A nanobody against a DUF433 domain-containing protein

The starting design was a nanobody modelled against a largely helical face of a DUF433 domain-containing protein from Oscillatoria sp. SIO1A7, which it met with all three CDRs and part of its framework. Every structure and every shift in binding described here came from computation, not experiment.

Target sequence: MNLKELKPKLMALTPAEKTEAIQILAQSLAWPGIEKTLGICVGDACIAGTRVPVWGLVDYRRLGTTDEQILKSFPHLTETDLANAWAYASQYPDEIEAAIKRNELITQNLNLKT

Starting nanobody: QVQLVESGGGLVQAGGSLRLSCAASGSIFDIFEVGWYRQAPGKQRELVATINIQGYILYADSVKGRFTISRDNAKNTVYLQMNSLKPEDTAVYYCRHVLYGERDFGSYWGQGTQVTVSS

Folding the sequences together gives this model.
């Protein structure tokens, strides 16, 4: 799909929808290759077009897995995808840390209840 | 709702062997990667060995040739055979399962099993 095909649809949006579309596009330029989609990974930042969360990639890296090894496990990802994930995590470190801790707390809650 | 239970840890003399087991139960579908990690006091948890869904096995350099990871899919169990143990292998060993596929990405950990290697 190219811009010429999209233009009539974009011009048909309501003023509120156009404002939202501008925000989406502005965020896309700020976070190359990263998306947040409600209902996918609880809205966590993911590699665009996938369900691979940035926090999951950071977790691998912290645990000692190299970029090359990650790409062997995720063959649909590219080196550019990982670079985008690392750039995102560098800009929003508290968000990524909170997501990692949220995953750990879910696991710990199961153990604590027993 | 995934539970991982490690077993097989204990006290062993240097040069000895141990075999760790990790039994998985619950909603254990879309297994993407299984593996073992360890954490010594005052250190960060580190990779020991993993097997991914494609069968690729990765070992930390410090354990290559001494440790062997394997899995029994029928039993949903992952093993770590540890031979020629050294005092620096002393740590709590954790089983990790990464689930990902039709389900959302999730990383799950067991409670850990202590391995102590005396000199």
């Amino acid at each position: 799909m190219n811009l010429k095909e999209l233009k009539p649809k974009l011009m048909a949006l309501t003023p509120a929808e156009k404002t939202e579309a501008i925000q989406i596009l502005a965020q896309s330029l700020a976070w190359p290759g990263i998306e947040k989609t409600l209902g996918i990974c609880v809205g966590d930042a993911c590699i665009a077009g996938t369900r691979v969360p940035v926090w999951g990639l950071v977790d691998y890296r912290r645990l000692g897995t190299t970029d090359e090894q990650i790409l062997k496990s995720f063959p649909h990802l590219t080196e550019t995808d990982l670079a985008n994930a690392w750039a995102y995590a560098s800009q929003y470190p508290d968000e990524i840390e909170a997501a990692i801790k949220r995953n750990e707390l879910i696991t710990q809650n199961l153990n604590l209840k027993t | 709702q995934v539970q991982l239970v490690e077993s097989g840890g204990g006290l062993v003399q240097a040069g000895g062997s141990l075999r760790l087991s990790c039994a998985a139960s619950g909603s254990i579908f879309d297994i993407f990667e299984v593996g073992w990690y360890r954490q010594a006091p005052g250190k960060q948890r580190e990779l020991v060995a993993t097997i991914n869904i494609q069968g690729y096995i990765l070992y930390a350099d410090s354990v290559k040739g001494r440790f062997t990871i394997s899995r029994d899919n029928a039993k949903n169990t992952v093993y770590l055979q540890m031979n020629s143990l050294k005092p620096e292998d002393t740590a709590v060993y954790y089983c990790r399962h990464v689930l990902y596929g039709e389900r959302d990405f999730g990383s799950y950990w067991g409670q850990g099993t202590q391995v102590t290697v005396s000199s």

Residues are numbered sequentially along each chain, not by an antibody scheme. CDR1 and CDR2 lay against the target's Tyr60 and its stretch from Gln69 to Phe74, while the framework surrounded target Leu63. CDR3 ran its backbone past target Arg51, paired Arg96 with target Asp59, and set Phe105 among target Pro53, Trp55, Gly56, Tyr60 and Phe74. Each round was built on and compared with the best design so far, called the reference.

1. With histidine in place of Asn52, glutamate in place of Gly101 and valine in place of Phe105, the nanobody greatly underperformed in silico. Asn52 had hydrogen-bonded to target Ser73, and the Gly101 backbone to target Arg51. No reliable pose emerged, so it is only an inference that valine was too small to replace the ring's packing.

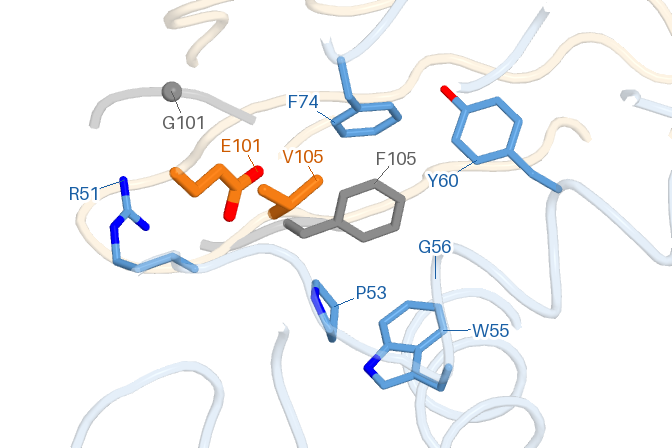
Valine for Phe105 and glutamate for Gly101, overlaid on the earlier pose near target Arg51, Trp55 and Phe74, with old side chains gray, new ones orange and target residues blue. Throughout, dashed lines are the polar contacts of just the one model drawn; some don't hold up in repeat predictions, and the text doesn't count them.

2. Valine in place of both Arg96 and Phe105, with tyrosine in place of Gly101, was far inferior by the score. The variant could not be placed with confidence. It lacked both the charge that had paired with target Asp59 and the broadly packed ring, and either loss may have mattered.

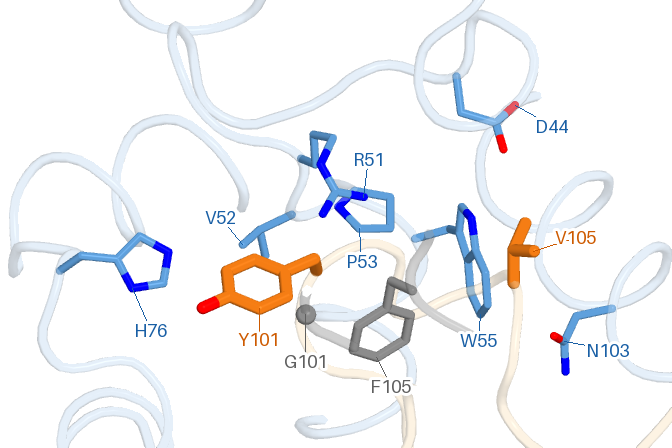
Valine for Phe105 and tyrosine for Gly101, overlaid on the earlier pose near target Arg51, Pro53 and Trp55.

3. This round put aspartate in place of Glu33 and Gln54 and glutamate in place of Gly101, and it underperformed badly in silico. The shorter Asp33 still hydrogen-bonded to target Tyr60 but no longer packed against it. Position 54, marginal before, made no lasting contact, and Glu101 lost the backbone bond to target Arg51. Binder Asn52 also let go of target Ser73, suggesting a widespread loosening.

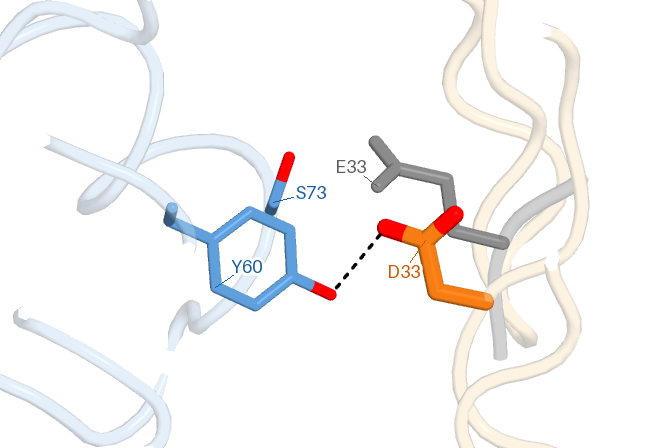
Aspartate for Glu33, with target Tyr60 and Ser73.

4. Valine in place of Leu58, aspartate in place of Val98 and alanine in place of Ser107 left the design about level by the score. Val58 still rested on target Gln69, and Ala107 kept the backbone bond to target Asn103. Asp98 bonded to and packed against target Tyr60, which valine had only grazed, but this was perhaps offset as Glu33 lost its packing there and Gly101 its bond to target Arg51. The starting design remained the reference.

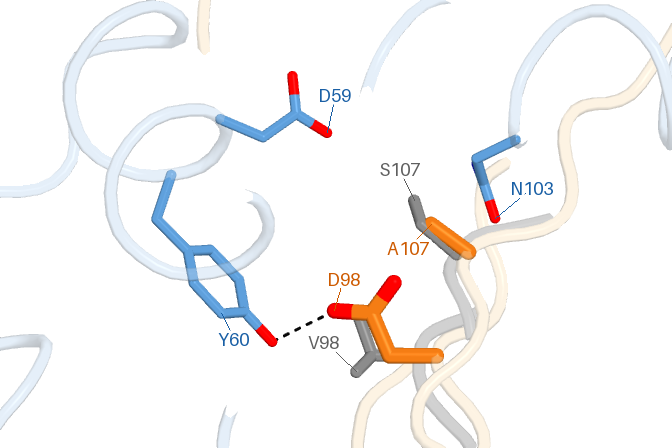
Alanine for Ser107 and aspartate for Val98, with target Asp59, Tyr60 and Asn103.

5. A variant with histidine in place of Phe32, phenylalanine in place of Tyr100 and alanine in place of Ser107 outperformed the reference in silico. His32 kept a ring against target Phe74 and added a hydrogen bond to the target's Ser73 backbone, which a phenyl ring cannot offer. Phe100 gave up the bond to target His76 but retained its packing, and the Ala107 backbone reached target Thr107 as well as Asn103. Binder Glu33 replaced Asn52 as a partner of target Ser73. All three changes were carried forward.

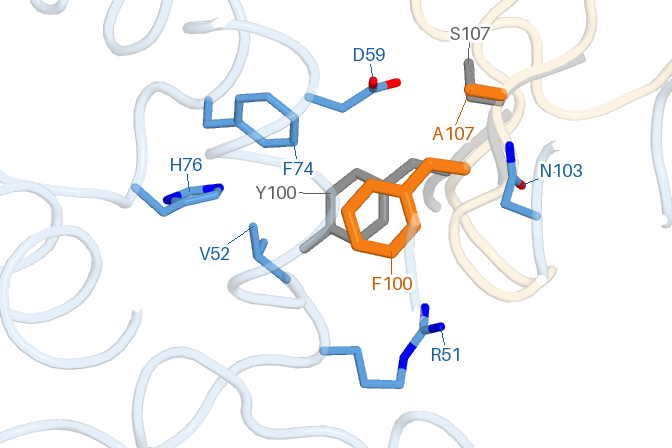
Phenylalanine for Tyr100 and alanine for Ser107, with target Arg51, Val52, Phe74, His76 and Asn103.

6. Leucine in place of Val98, aspartate in place of Arg103 and histidine in place of Tyr108 proved far inferior by the score. Val98 and Tyr108 had only brushed the target, and Arg103 had held target Arg51 through its backbone. With no dependable new pose, those contacts did not explain so large a fall.

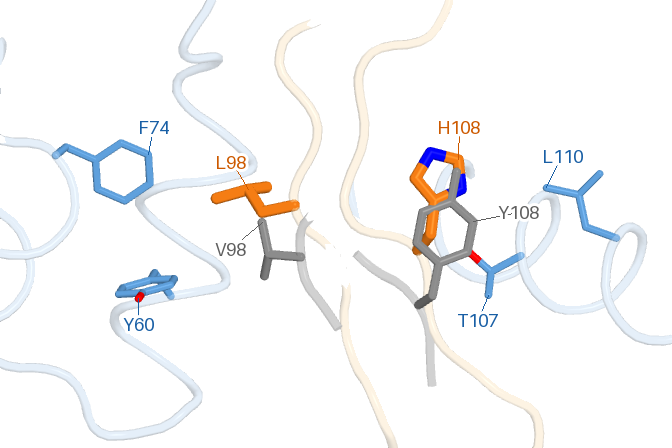
Leucine for Val98 and histidine for Tyr108, with target Tyr60, Phe74, Thr107 and Leu110.

7. Given valine in place of Leu58, threonine in place of Val98 and proline in place of Gly101, the design underperformed by a wide margin in silico. Its pose was uncertain. Proline is a plausible culprit, since it has no amide hydrogen and constrains the backbone just where glycine had bonded to target Arg51.

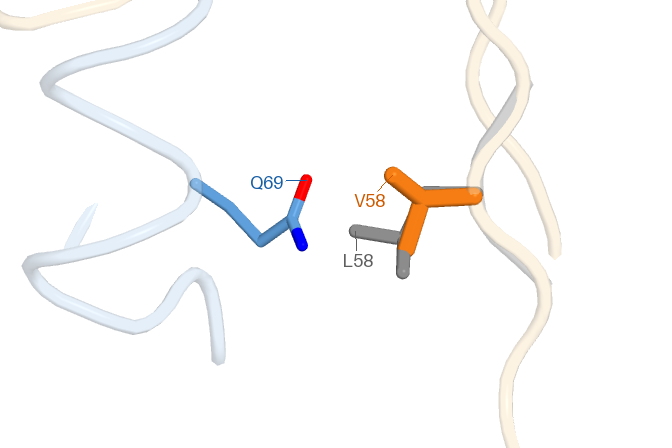
Valine for Leu58, overlaid on the earlier pose beside target Gln69.

8. Asparagine in place of Leu58, with threonine in place of both Val98 and Gly101, was superior by the score. Where leucine had simply leaned on target Gln69, Asn58 packed against target Gln69 and Lys72 and hydrogen-bonded to the Gln69 backbone and Ser73, an amide apparently suiting this polar patch. Thr98 added a hydrogen bond and packing at target Tyr60. Thr101 preserved the backbone bond to target Arg51, although binder Arg103 and Asp104 lost their links to it. This became the reference.

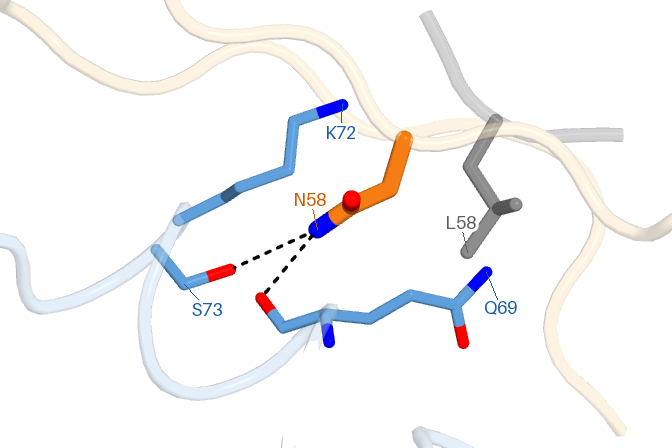
Asparagine for Leu58, with target Gln69, Lys72 and Ser73.

9. Next came alanine in place of Thr98, leucine in place of Phe105 and phenylalanine in place of Tyr108, which together underperformed in silico. Ala98 had no hydroxyl for target Tyr60, and Phe108 kept target Leu110 but lost Thr107. Leu105 left the site around target Trp55 for Cys41 and Val42, suggesting that the site prefers an aromatic ring.

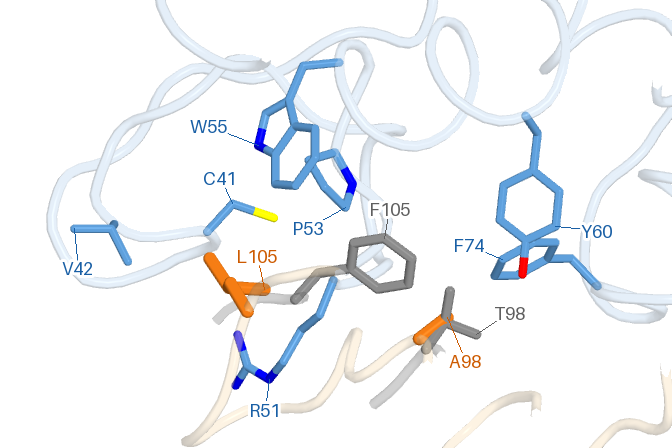
Leucine for Phe105 and alanine for Thr98, with target Cys41, Val42, Trp55, Tyr60 and Phe74.

10. With aspartate in place of Glu33, leucine in place of Ile57 and histidine in place of Tyr108, the design was inferior by the score. Asp33 kept the hydrogen bonds to target Tyr60 and Ser73 but, a methylene shorter, stopped packing against the serine. Leu57 lost the backbone bond to target Lys72, its neighbour Asn58 lost target Lys72 and Ser73, and His108 gave up the packing on target Thr107 and Leu110.

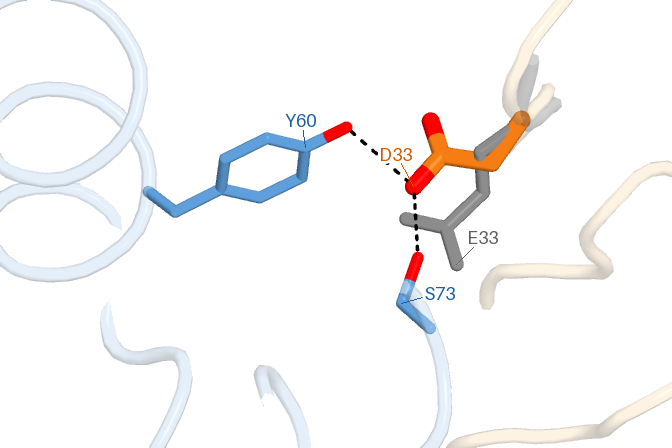
Aspartate for Glu33, beside target Tyr60 and Ser73.

11. Valine in place of Asn58, serine in place of Glu102 and glycine in place of Ala107 heavily underperformed in silico. Val58 retained only the packing on target Gln69, and binder Ile57 released target Lys72. Position 102 had hardly been engaged and Gly107 still bonded to target Asn103, so the missing amide is the likeliest cause, though glycine may also have loosened CDR3.

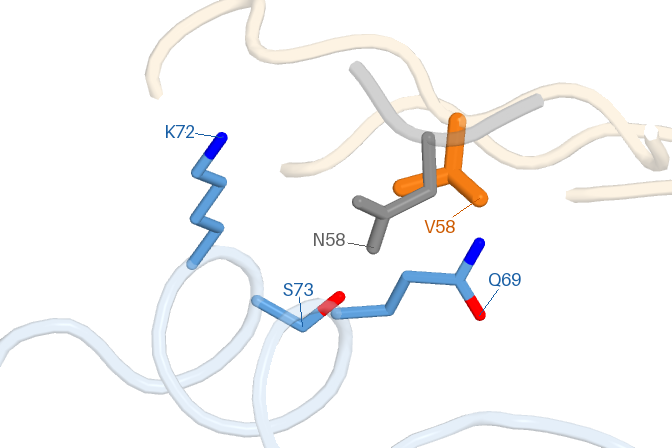
Valine for Asn58, with target Gln69, Lys72 and Ser73.

12. With arginine in place of both Glu102 and Asp104 and isoleucine in place of Gly106, the nanobody outperformed the reference in silico. Arg104 packed against target Ile106, whereas aspartate had skimmed target Cys41 and Val42. Binder positions 102 and 106 stayed at the fringe, so the contacts explained little of the gain. The three changes were kept.

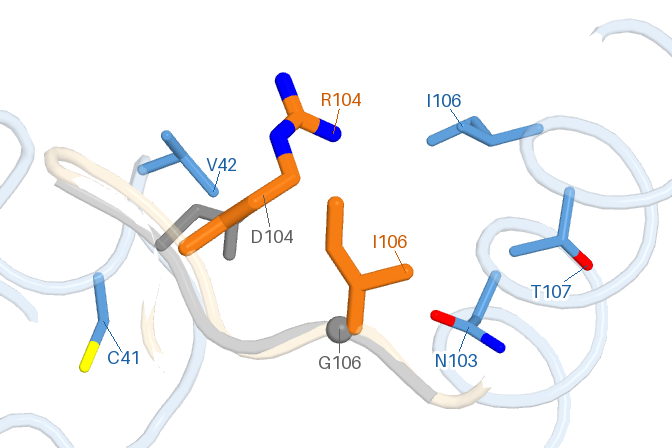
Arginine for Asp104 and isoleucine for Gly106, with target Cys41, Val42, Asn103, Ile106 and Thr107.

13. Leucine in place of both Glu33 and Phe100, with phenylalanine in place of Arg96, was greatly inferior by the score. No trustworthy pose was found. These nonpolar side chains could supply neither the hydrogen bonds to target Tyr60 and Ser73 nor the salt bridge to target Asp59, which probably contributed.

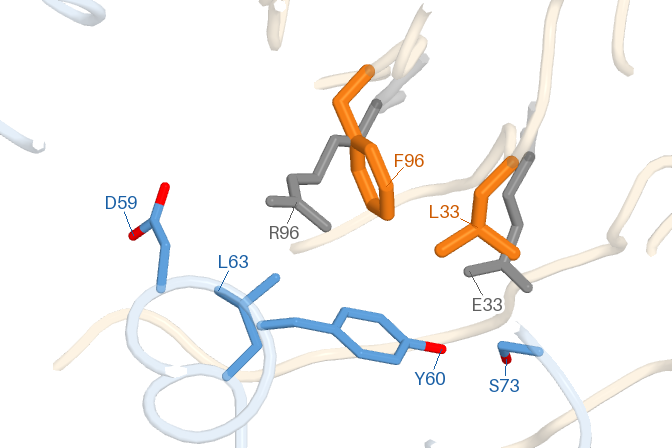
Leucine for Glu33 and phenylalanine for Arg96, with target Asp59, Tyr60, Leu63 and Ser73.

14. This round placed arginine in place of His32 and threonine in place of Ile57 and Arg104, and the result underperformed in silico. Arg32 abandoned target Ser73 and Phe74 for a glancing contact with His76, perhaps because a long flexible chain fits less well than a compact ring. Thr57 kept the backbone bond to target Lys72, while position 104 moved from target Ile106 to Val42.

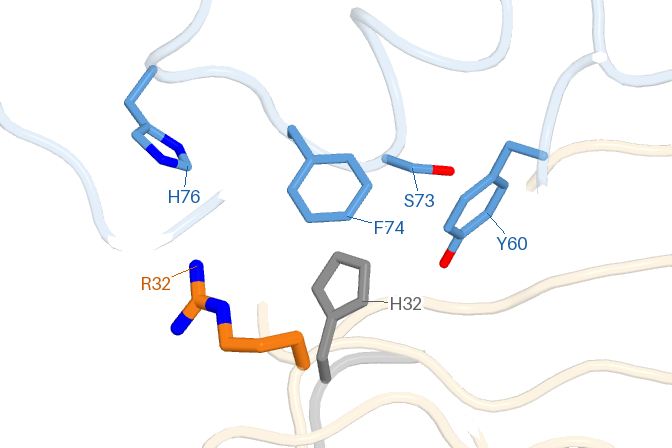
Arginine for His32, with target Tyr60, Ser73, Phe74 and His76.

15. Methionine in place of Asn58, histidine in place of Tyr59 and lysine in place of Ala107 made the design far inferior by the score. Lys107 gained packing on target Trp55 and a salt bridge to target Asp59. However, Met58 offered only packing, on target Thr65 and Gln69, and His59 lost the backbone bond to that glutamine. The losses along CDR2 may have outweighed the new charge pair.

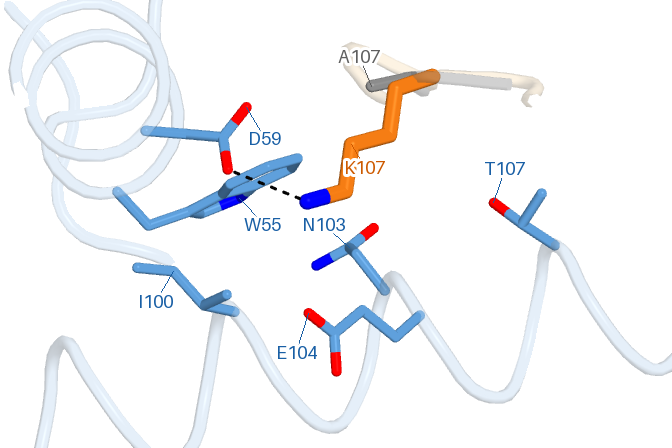
Lysine for Ala107, with target Trp55, Asp59, Asn103 and Thr107.

16. A variant carrying proline in place of Ile57 and Thr98 and valine in place of Ala107 severely underperformed in silico. Pro57 lost the backbone bond to target Lys72, and Pro98 scarcely reached target Tyr60. Binder Asn52 and Tyr56 also shed contacts, as might follow from a distorted backbone, although Val107 gained packing on target Trp55.

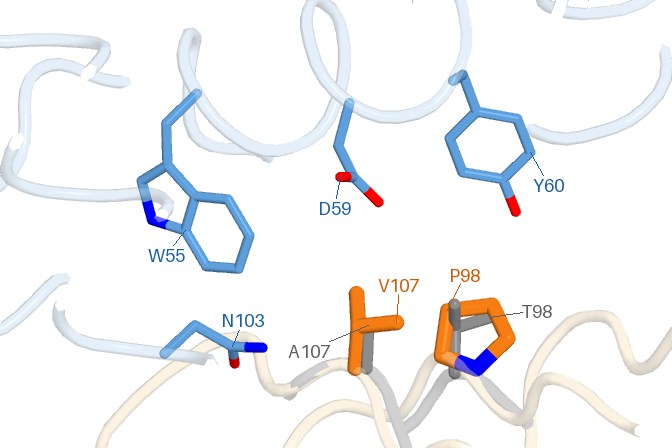
Valine for Ala107 and proline for Thr98, with target Trp55, Asp59, Tyr60 and Asn103.

17. Aspartate in place of each of His32, Asn52 and Asn58 was far inferior by the score. The pose was unresolved, but all three original residues had hydrogen-bonded to the target backbone at Gln69, Lys72 or Ser73. They probably served as donors to carbonyl oxygens, a role a charged carboxylate cannot fill.

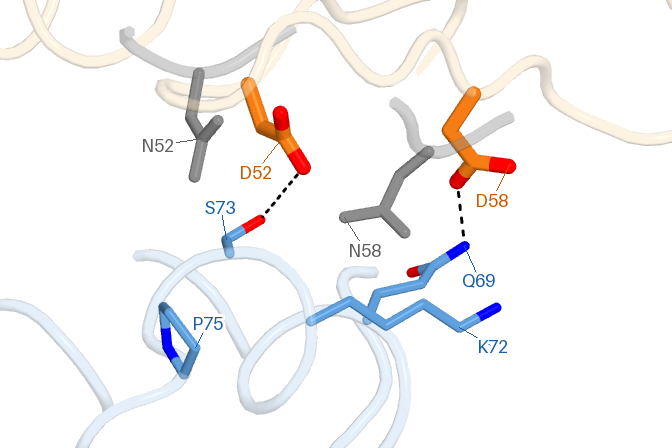
Aspartate for Asn58 and Asn52, with target Gln69, Lys72, Ser73 and Pro75.

The best design was that of round 12, which also carried the changes from rounds 5 and 8. It far outperformed the start in silico, and its interface was predicted with confidence.

Final nanobody: QVQLVESGGGLVQAGGSLRLSCAASGSIFDIHEVGWYRQAPGKQRELVATINIQGYINYADSVKGRFTISRDNAKNTVYLQMNSLKPEDTAVYYCRHTLFTRRRFIAYWGQGTQVTVSS

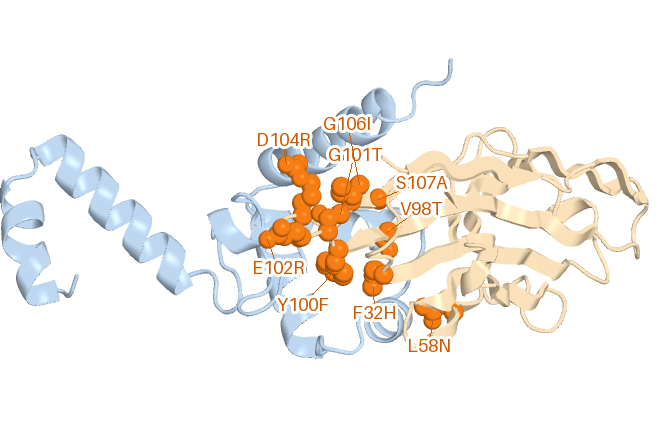
The final complex, with the target pale blue, the binder pale orange and side chains that differ from the start as orange spheres.

Because changes always came in groups, the preference at any one position is an inference. Along the target's Gln69 to Ser73, the predictions favored compact hydrogen-bond donors, namely binder His32, Asn52 and Asn58, supported by backbone bonds from Ile57 and Tyr59. At target Tyr60 they favored side chains that both bond and pack, as Glu33 and Thr98 did, with Arg96 paired to target Asp59 and the unchanged framework around target Leu63. In CDR3 they favored aromatic rings at 100 and 105 against the target's Val52, Pro53, Trp55 and Phe74, glycine or threonine at 101 to keep the backbone on target Arg51, and a small side chain such as alanine at 107. Arg102, Arg104 and Ile106 in the binder were favored as a set, for unclear reasons.

The predictions went against designs that put acids at the donor positions, exchanged Asn58 for a nonpolar residue, shortened Glu33, removed Arg96 or the ring at 105, or introduced proline at interface positions 57, 98 or 101.